Side-chain changes in a nanobody against a ribonuclease P protein

The target is the ribonuclease P protein component from an Anaerolineae bacterium.

Target sequence: MLDRPLRLRRDADFARVRSLGKQWRHPLLTLAYAPNALDHNRYGFVTTRRLGNAVTRNRAKRLMREIIRLAHSRLQTGLDIVLIARQELIEQPFQIIQAAIHSLLSRAHLWVEGIEPK

Starting nanobody, numbered sequentially like the target: QVQLVESGGGLVQAGGSLRLSCAASGFTVRNWNMWWYRQAPGKEREWVAAIASSDGDTWYADSVKGRFTISRDNAKNTVYLQMNSLKPEDTAVYYCNVKIRRYGQEPVSYWGQGTQVTVSA

Predicted structure:
């Protein structure tokens, strides 16, 4: 459920995450994140013009967004998270991109799964 | 029940140091990201520092970077904020925070009652 409150939108917020946050790199994409002052996560998806035309860039954003939507309820809270596509992501199928994003989330210690008292 | 109790606040002269503690119960601090926030009179609550779950990284607001250090002691289930080189603008109530998500549910934010830090010129 990546509705409007869960979307990172302002250029200043993207710049903050890139400046303040730490980055994890993968051949297909880079993940950056930083704490926010909210009780929920916000997600940003970045594609540069060199990655292709609008159709290509929108496909990449859509895939990354859907992967995060499926993972959202299992992630730590209070974070601004930015996913930055690299050229190598552009032709990859959903499952390959998903594995890359999951690897980055694991390396960054963003999962909460397996933790809670009832 | 989840509970957070801050302590260690007080009155200190500029340039001094304080160590805040956040004793946690009802959950394991190692398993969750933990945050410190502060709220000065007449201002909105602002984030100060965070420590990622497990052996993850630490993060600081620009205003405290280099002066404050967040840490945790898993054996005592406690998070700390070491505050050095304190300035009058650090005067605030300091709050410990955790955001806990049970599988399939929306996260719930828990706050302590806060501890007052006052830095005199």
């Amino acid at each position: 459920m990546l509705d409007r409150p869960l979307r990172l939108r302002r250029d200043a917020d993207f710049a903050r995450v890139r400046s303040l946050g730490k980055q994890w790199r993968h051949p297909l994409l880079t993940l950056a994140y930083a704490p926010n002052a909210l009780d929920h996560n916000r997600y940003g998806f970045v594609t540069t013009r060199r990655l292709g035309n609008a159709v290509t860039r929108n496909r990449a954003k859509r895939l990354m967004r859907e992967i995060i939507r499926l993972a959202h309820s299992r992630l730590q809270t209070g974070l601004d998270i930015v996913l930055i596509a690299r050229q190598e992501l552009i032709e990859q199928p959903f499952q390959i991109i998903q594995a890359a994003i999951h690897s980055l989330l694991s390396r960054a210690h963003l999962w909460v799964e397996g933790i809670e008292p009832k | 029940q989840v509970q957070l109790v801050e302590s260690g606040g007080g009155l200190v002269q500029a340039g001094g140091s304080l160590r805040l503690s956040c004793a946690a119960s009802g959950f394991t601090v190692r398993n969750w990201n933990m945050w410190w926030y502060r709220q000065a009179p007449g201002k909105e609550r602002e984030w100060v520092a965070a420590i990622a779950s497990s052996d993850g990284d630490t993060w600081y607001a620009d205003s405290v970077k280099g002066r404050f250090t967040i840490s945790r002691d898993n054996a005592k289930n406690t998070v700390y904020l070491q505050m050095n080189s304190l300035k009058p603008e650090d005067t605030a109530v300091y709050y410990c925070n955790v955001k806990i998500r049970r599988y399939g549910q929306e996260p719930v934010s828990y706050w302590g009652q806060g501890t007052q830090v006052t830095v005199s010129a």

All structures and outcomes here come from a structural model, so they are likely but unverified predictions.

The starting nanobody is the first parent, the design against which changes are judged. Its Asp57, in CDR2, forms a salt bridge with target Lys22. What does Asp57Asn do?

Prediction: Binding is expected to stay about the same. Asn57 rests against Lys22 without the salt bridge, and binder Ser54 gains contact with target His109. The charge seems dispensable here. The parent stays.

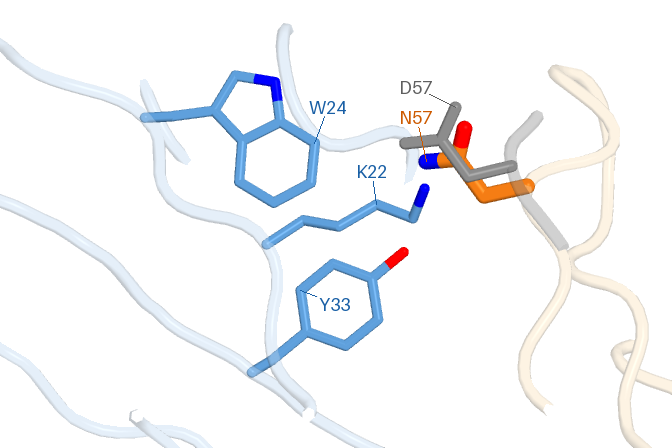
Asp57Asn near target Lys22, Trp24 and Tyr33, with the old side chain gray, the new one orange and target residues blue. Here and below, any dashes link polar atoms that lie close in one sampled model; a bond that most other predictions lack is treated as absent in the text.

Next door, binder Thr58 only grazes target Lys22. How does Thr58Asn fare?

Prediction: Predicted binding hardly moves, and the parent is kept. Asn58 makes no lasting contact, and there was probably little to lose.

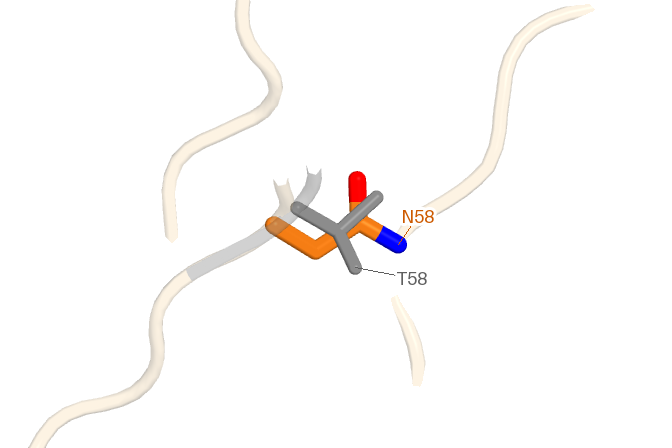
Thr58Asn, with no target residue close enough to draw.

Binder Gly26, in CDR1, brushes target Pro117. What happens when Gly26Gln gives it a side chain?

Prediction: The change is predicted to leave binding much as it was. Gln26 finds no steady partner, and a new contact between binder Trp35 and target Pro35 brings no evident benefit. The parent remains.

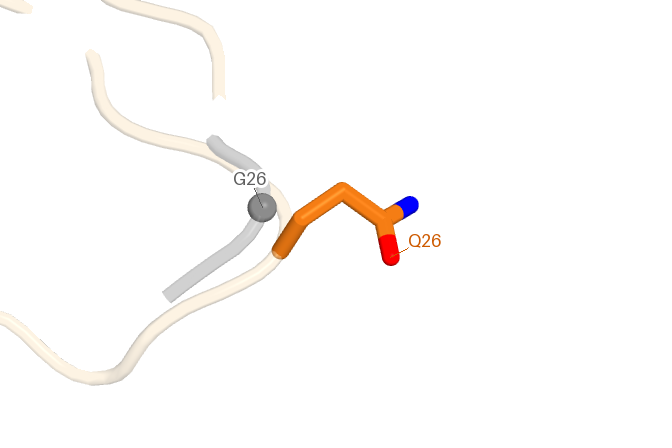
Gly26Gln, with no target residue within drawing range.

Binder Ser53, in CDR2, lightly touches target Gln76 and His109, while Tyr103, in CDR3, lies against target Arg74. What follows from Ser53Ala + Tyr103Phe?

Prediction: Modelled binding is about level, so the parent stands. Ala53 keeps the same faint contacts, Phe103 leaves Arg74, and binder Trp35 again reaches target Pro35. Neither hydroxyl appears essential.

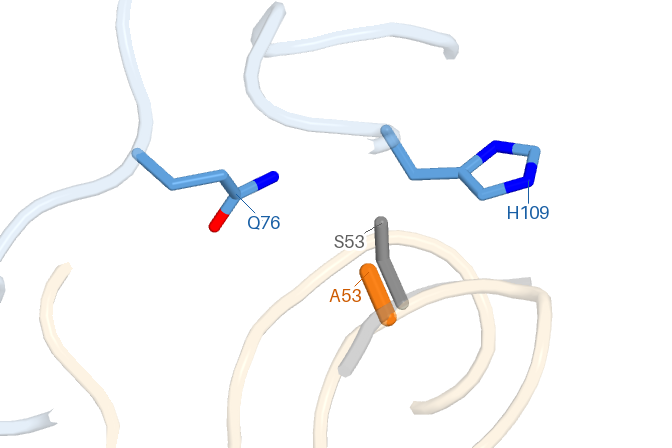
Ser53Ala beside target Gln76 and His109.

Take binder Ser53 again, at the edge of target Gln76 and His109, and Asp57, paired with target Lys22. What about Ser53Leu + Asp57Asn?

Prediction: No real shift in binding is predicted, and the parent is unchanged. Leu53 settles against His109 and binder Trp35 meets target Pro35. However, the salt bridge goes, binder Asn33 loosens against Gln76, and binder Lys99 leaves target Asp39. Gains and losses may cancel.

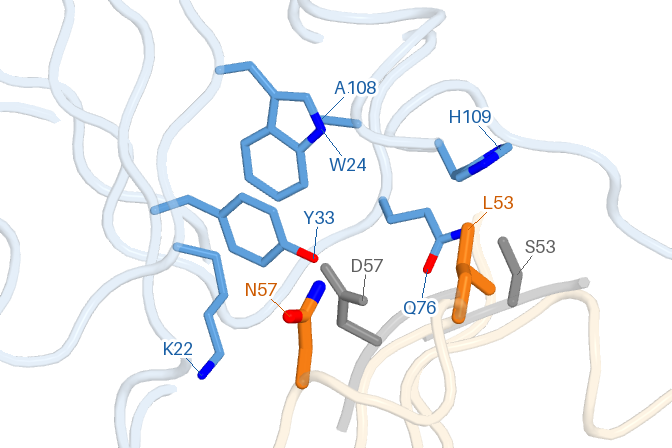
Ser53Leu + Asp57Asn among target Lys22, Trp24, Tyr33, Gln76, Ala108 and His109.

Binder Trp35, in CDR1, covers target Thr77 and Gly78. What is the effect of Trp35Thr?

Prediction: It is predicted to diminish binding, and is dropped. The model cannot place the nanobody reliably. Glycine leaves its backbone exposed for a flat ring to lie on, and threonine is probably too small to fill that space.

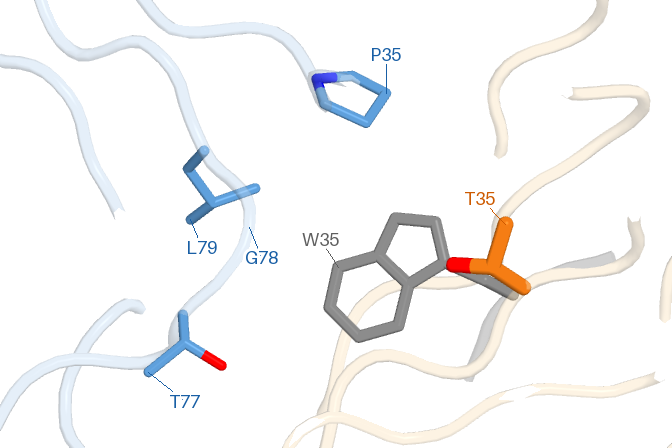
Trp35Thr with target Pro35, Thr77, Gly78 and Leu79.

Binder Asn33, in CDR1, touches target Gln76 and shares a backbone hydrogen bond with it, while Tyr103 meets target Arg74. How does Asn33Asp + Tyr103Lys compare?

Prediction: Predicted binding is weaker, so the parent is retained. No dependable arrangement of the complex emerges. Aspartate may be costly to bury near target Leu79, or lysine may repel Arg74, but the effects cannot be separated.

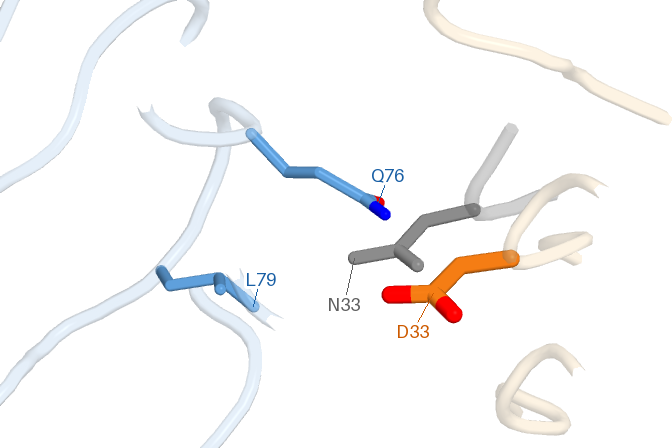
Asn33Asp near target Gln76 and Leu79.

In CDR3, binder Pro107 sits against target Thr77, and Ser109 hydrogen-bonds to target Asp39. What comes of Pro107Leu + Ser109Asp?

Prediction: The pair is expected to diminish binding and is set aside. The nanobody's position becomes uncertain. Asp109 could repel Asp39, and losing proline could loosen the loop.

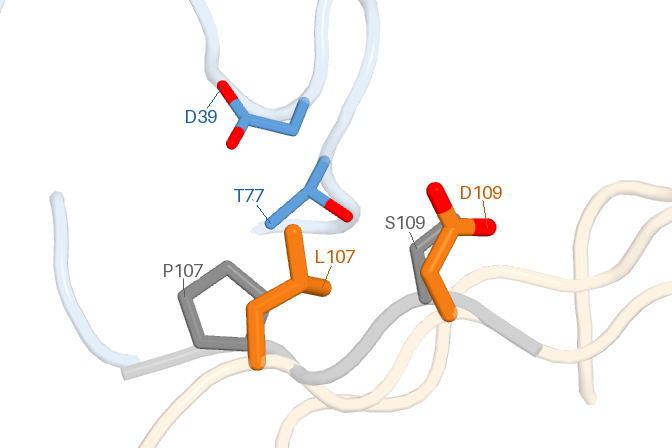
Pro107Leu + Ser109Asp with target Asp39 and Thr77.

Return to binder Asn33, against target Gln76, and Tyr103, against target Arg74. Where does Asn33Phe + Tyr103Pro lead?

Prediction: Predicted binding is far stronger, and this design becomes the parent. Phe33 keeps the backbone bond to Gln76 and nestles among target Tyr33, Leu79 and Leu110, while Pro103 has no steady contact. Binder Lys99 now forms a salt bridge with target Asp39, and binder Thr58 gains a backbone hydrogen bond with target Lys22. Binder Trp35 gains contact with target Pro35 as binder Ala50 loses it. Burying a ring in a hydrophobic patch is a plausible explanation, but proline may also help by shaping CDR3, and neither change is tried alone.

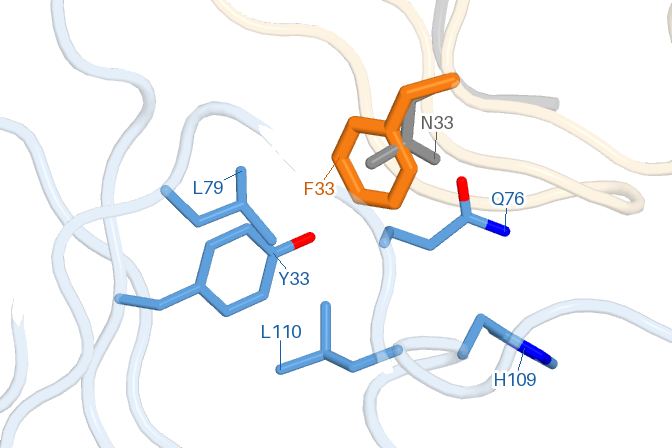
Asn33Phe amid target Tyr33, Gln76, Leu79, His109 and Leu110.

In this parent, binder Asp57 pairs with target Lys22, and Lys99, in CDR3, lies along target Thr77 and Gly78 while pairing with Asp39. What does Asp57Ser + Lys99Thr bring?

Prediction: It is predicted to diminish binding sharply, and the parent holds. Ser57 still touches Lys22 and Thr99 reaches only Thr77, so both salt bridges vanish. Hydrogen bonds from binder Phe33, Thr58 and Ser109 go too, though binder Ala50 regains target Pro35. Since Asp57Asn was tolerated earlier, the shortened residue 99 is the likelier cause, but this is not isolated.

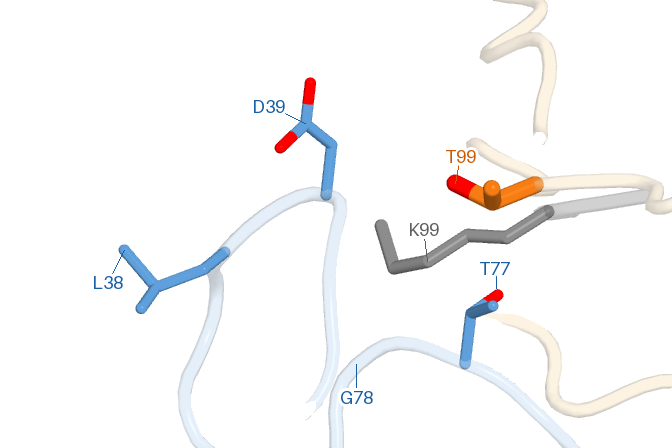
Lys99Thr beside target Leu38, Asp39, Thr77 and Gly78.

Binder Val108, in CDR3, has no regular contact with the target. What does Val108Ile do?

Prediction: Expected binding is essentially unchanged, and the parent stays. Ile108 is also out of contact, so its extra carbon presumably has nothing to press against.

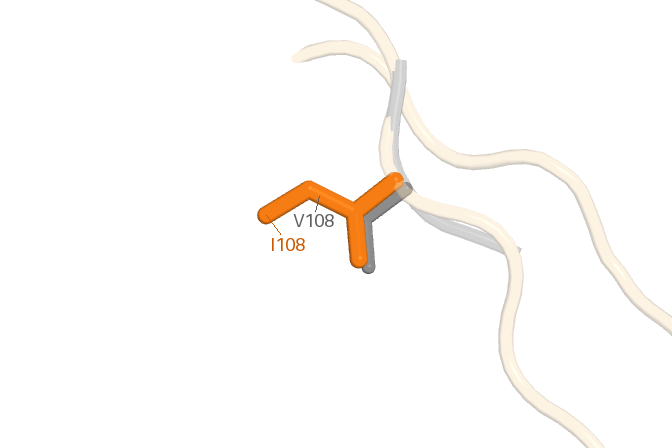
Val108Ile, with no target residue near enough to show.

Binder Asn31, in CDR1, has a backbone hydrogen bond with target Gln76 and touches Glu113, while binder Lys99 spans target Asp39, Thr77 and Gly78. How does Asn31Lys + Lys99His turn out?

Prediction: Modelled binding matches the parent's closely, and neither change is kept. Lys31 preserves the old contacts. His99 leans on Asp39 and Thr77 without a salt bridge, binder Thr58 and Ser109 lose their hydrogen bonds, and binder Ala50 meets target Pro35. Reach at position 99 may matter more than charge, unless Lys31 compensates near the acidic Glu113.

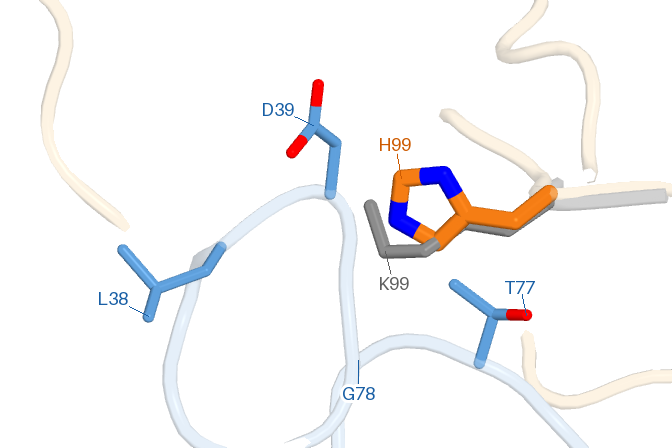
Lys99His beside target Leu38, Asp39, Thr77 and Gly78.

Binder Pro107 still touches target Thr77, and Ser109 still bonds to target Asp39. What happens with Pro107Leu + Ser109Thr?

Prediction: Predicted binding is weaker, so the parent remains. Leu107 contacts both Asp39 and Thr77, Thr109 only skims Asp39, and binder Lys99 loses its salt bridge. The previous design tolerated losing those bonds to Asp39, so crowding by leucine or a looser loop may contribute. Pro107Leu is never tried alone.

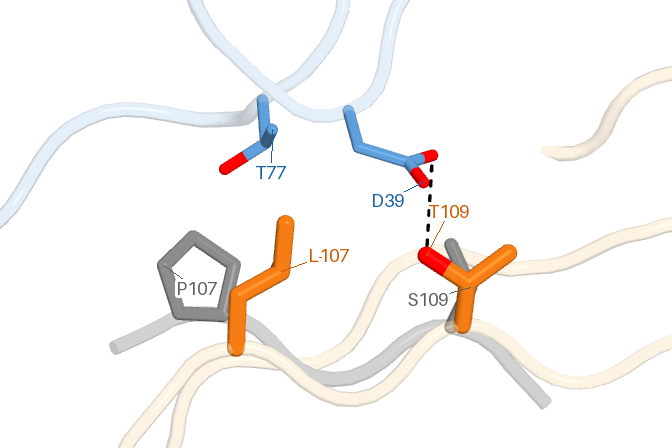
Pro107Leu + Ser109Thr with target Asp39 and Thr77.

Binder Ser54, in CDR2, makes glancing contact with target His109. What is the result of Ser54Ile?

Prediction: This change is predicted to boost binding, and the design becomes the parent. Ile54 presses against His109, and binder Ala50 returns to target Pro35. Covering the histidine ring with a larger nonpolar side chain apparently outweighs the loss of backbone hydrogen bonds at binder Phe33 and Thr58.

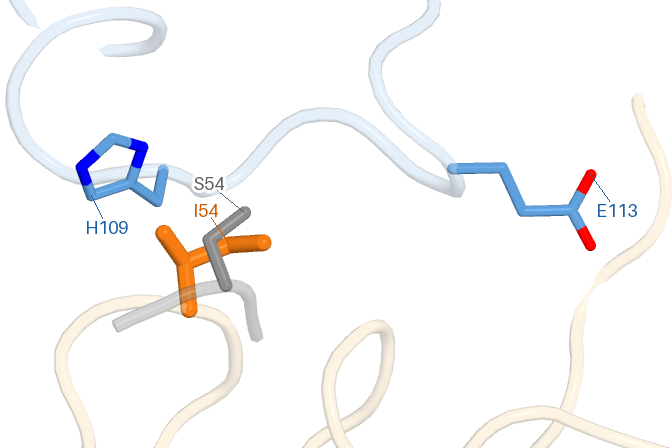
Ser54Ile near target His109 and Glu113.

Binder Trp59, in CDR2, rests on target Tyr33 and Pro35. How does Trp59Leu fare?

Prediction: Modelled binding is much weaker, and the change is discarded. Leu59 touches the same residues plus target Lys22, but binder Tyr37 and Trp47 lose target Ala37, and binder Ala50 loses Pro35. New contacts between CDR1 and target Gln76, Pro117 and Lys118 do not make up for it. The broad tryptophan ring probably seats this side of the nanobody in a way leucine cannot.

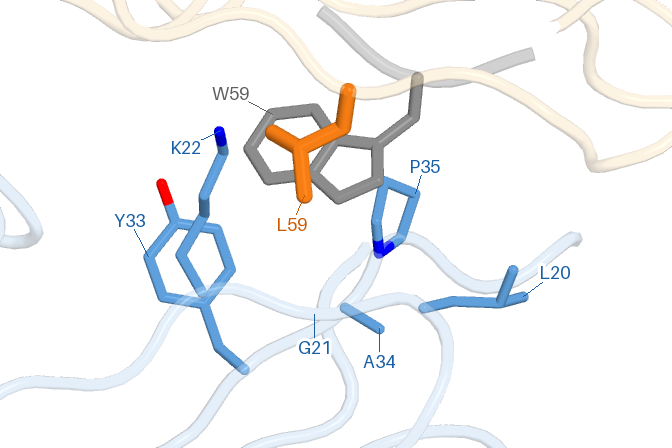
Trp59Leu with target Leu20, Gly21, Lys22, Tyr33, Ala34 and Pro35.

Binder Asn31 has its backbone bond with target Gln76, and Phe33 sits among target Tyr33, Gln76, Leu79 and Leu110. What follows from Asn31Asp + Phe33Ser?

Prediction: The pair is predicted to diminish binding greatly, and the parent stands. The model finds no convincing placement for the nanobody. Serine would leave the hydrophobic patch unfilled, and Asp31 might repel target Glu113, so either could contribute.

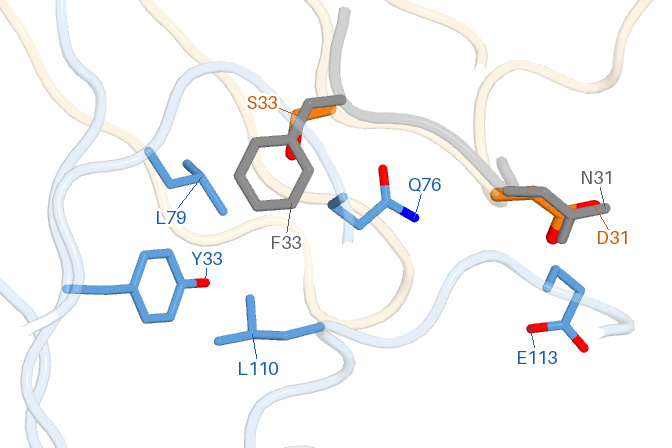
Asn31Asp + Phe33Ser near target Tyr33, Gln76, Leu79, Leu110 and Glu113.

The best design overall carries Asn33Phe + Ser54Ile + Tyr103Pro. Its predicted binding is far stronger than the starting nanobody's, and its interface is modelled with confidence.

Final sequence: QVQLVESGGGLVQAGGSLRLSCAASGFTVRNWFMWWYRQAPGKEREWVAAIASIDGDTWYADSVKGRFTISRDNAKNTVYLQMNSLKPEDTAVYYCNVKIRRPGQEPVSYWGQGTQVTVSA

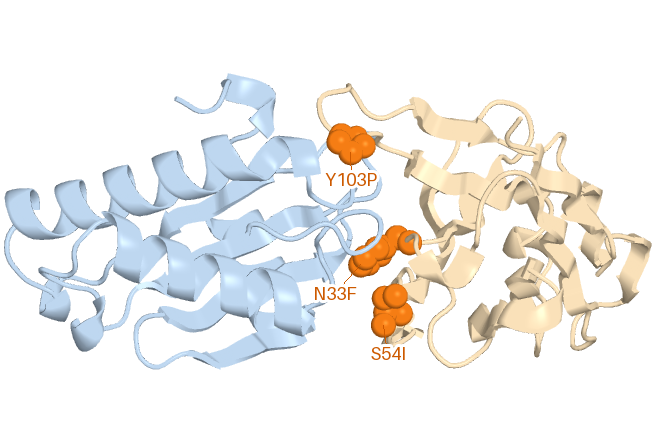
The final complex, with the target pale blue, the binder pale orange and side chains that differ from the start as orange spheres.

What does this target want from a binder? The predictions favor large rings at the center: binder Phe33 among target Tyr33, Leu79 and Leu110, binder Trp35 over target Pro35 and Gly78, and binder Trp59 on target Tyr33 and Pro35. They also favor a nonpolar side chain at binder position 54, against target His109.

In CDR3, the favored pattern is a residue at 99 long enough to reach target Asp39, with Pro107 and Ser109 left in place. Pro103, which touches target Ile115 in the final model, belongs to the favored design, though its own contribution is unknown. Binder positions 26, 53, 58 and 108 tolerate the changes tried, as does 57 with asparagine.

The predictions argue against shrinking the central rings or shortening residue 99. They also caution against aspartate at binder positions 31, 33 and 109, although each is seen only alongside another change.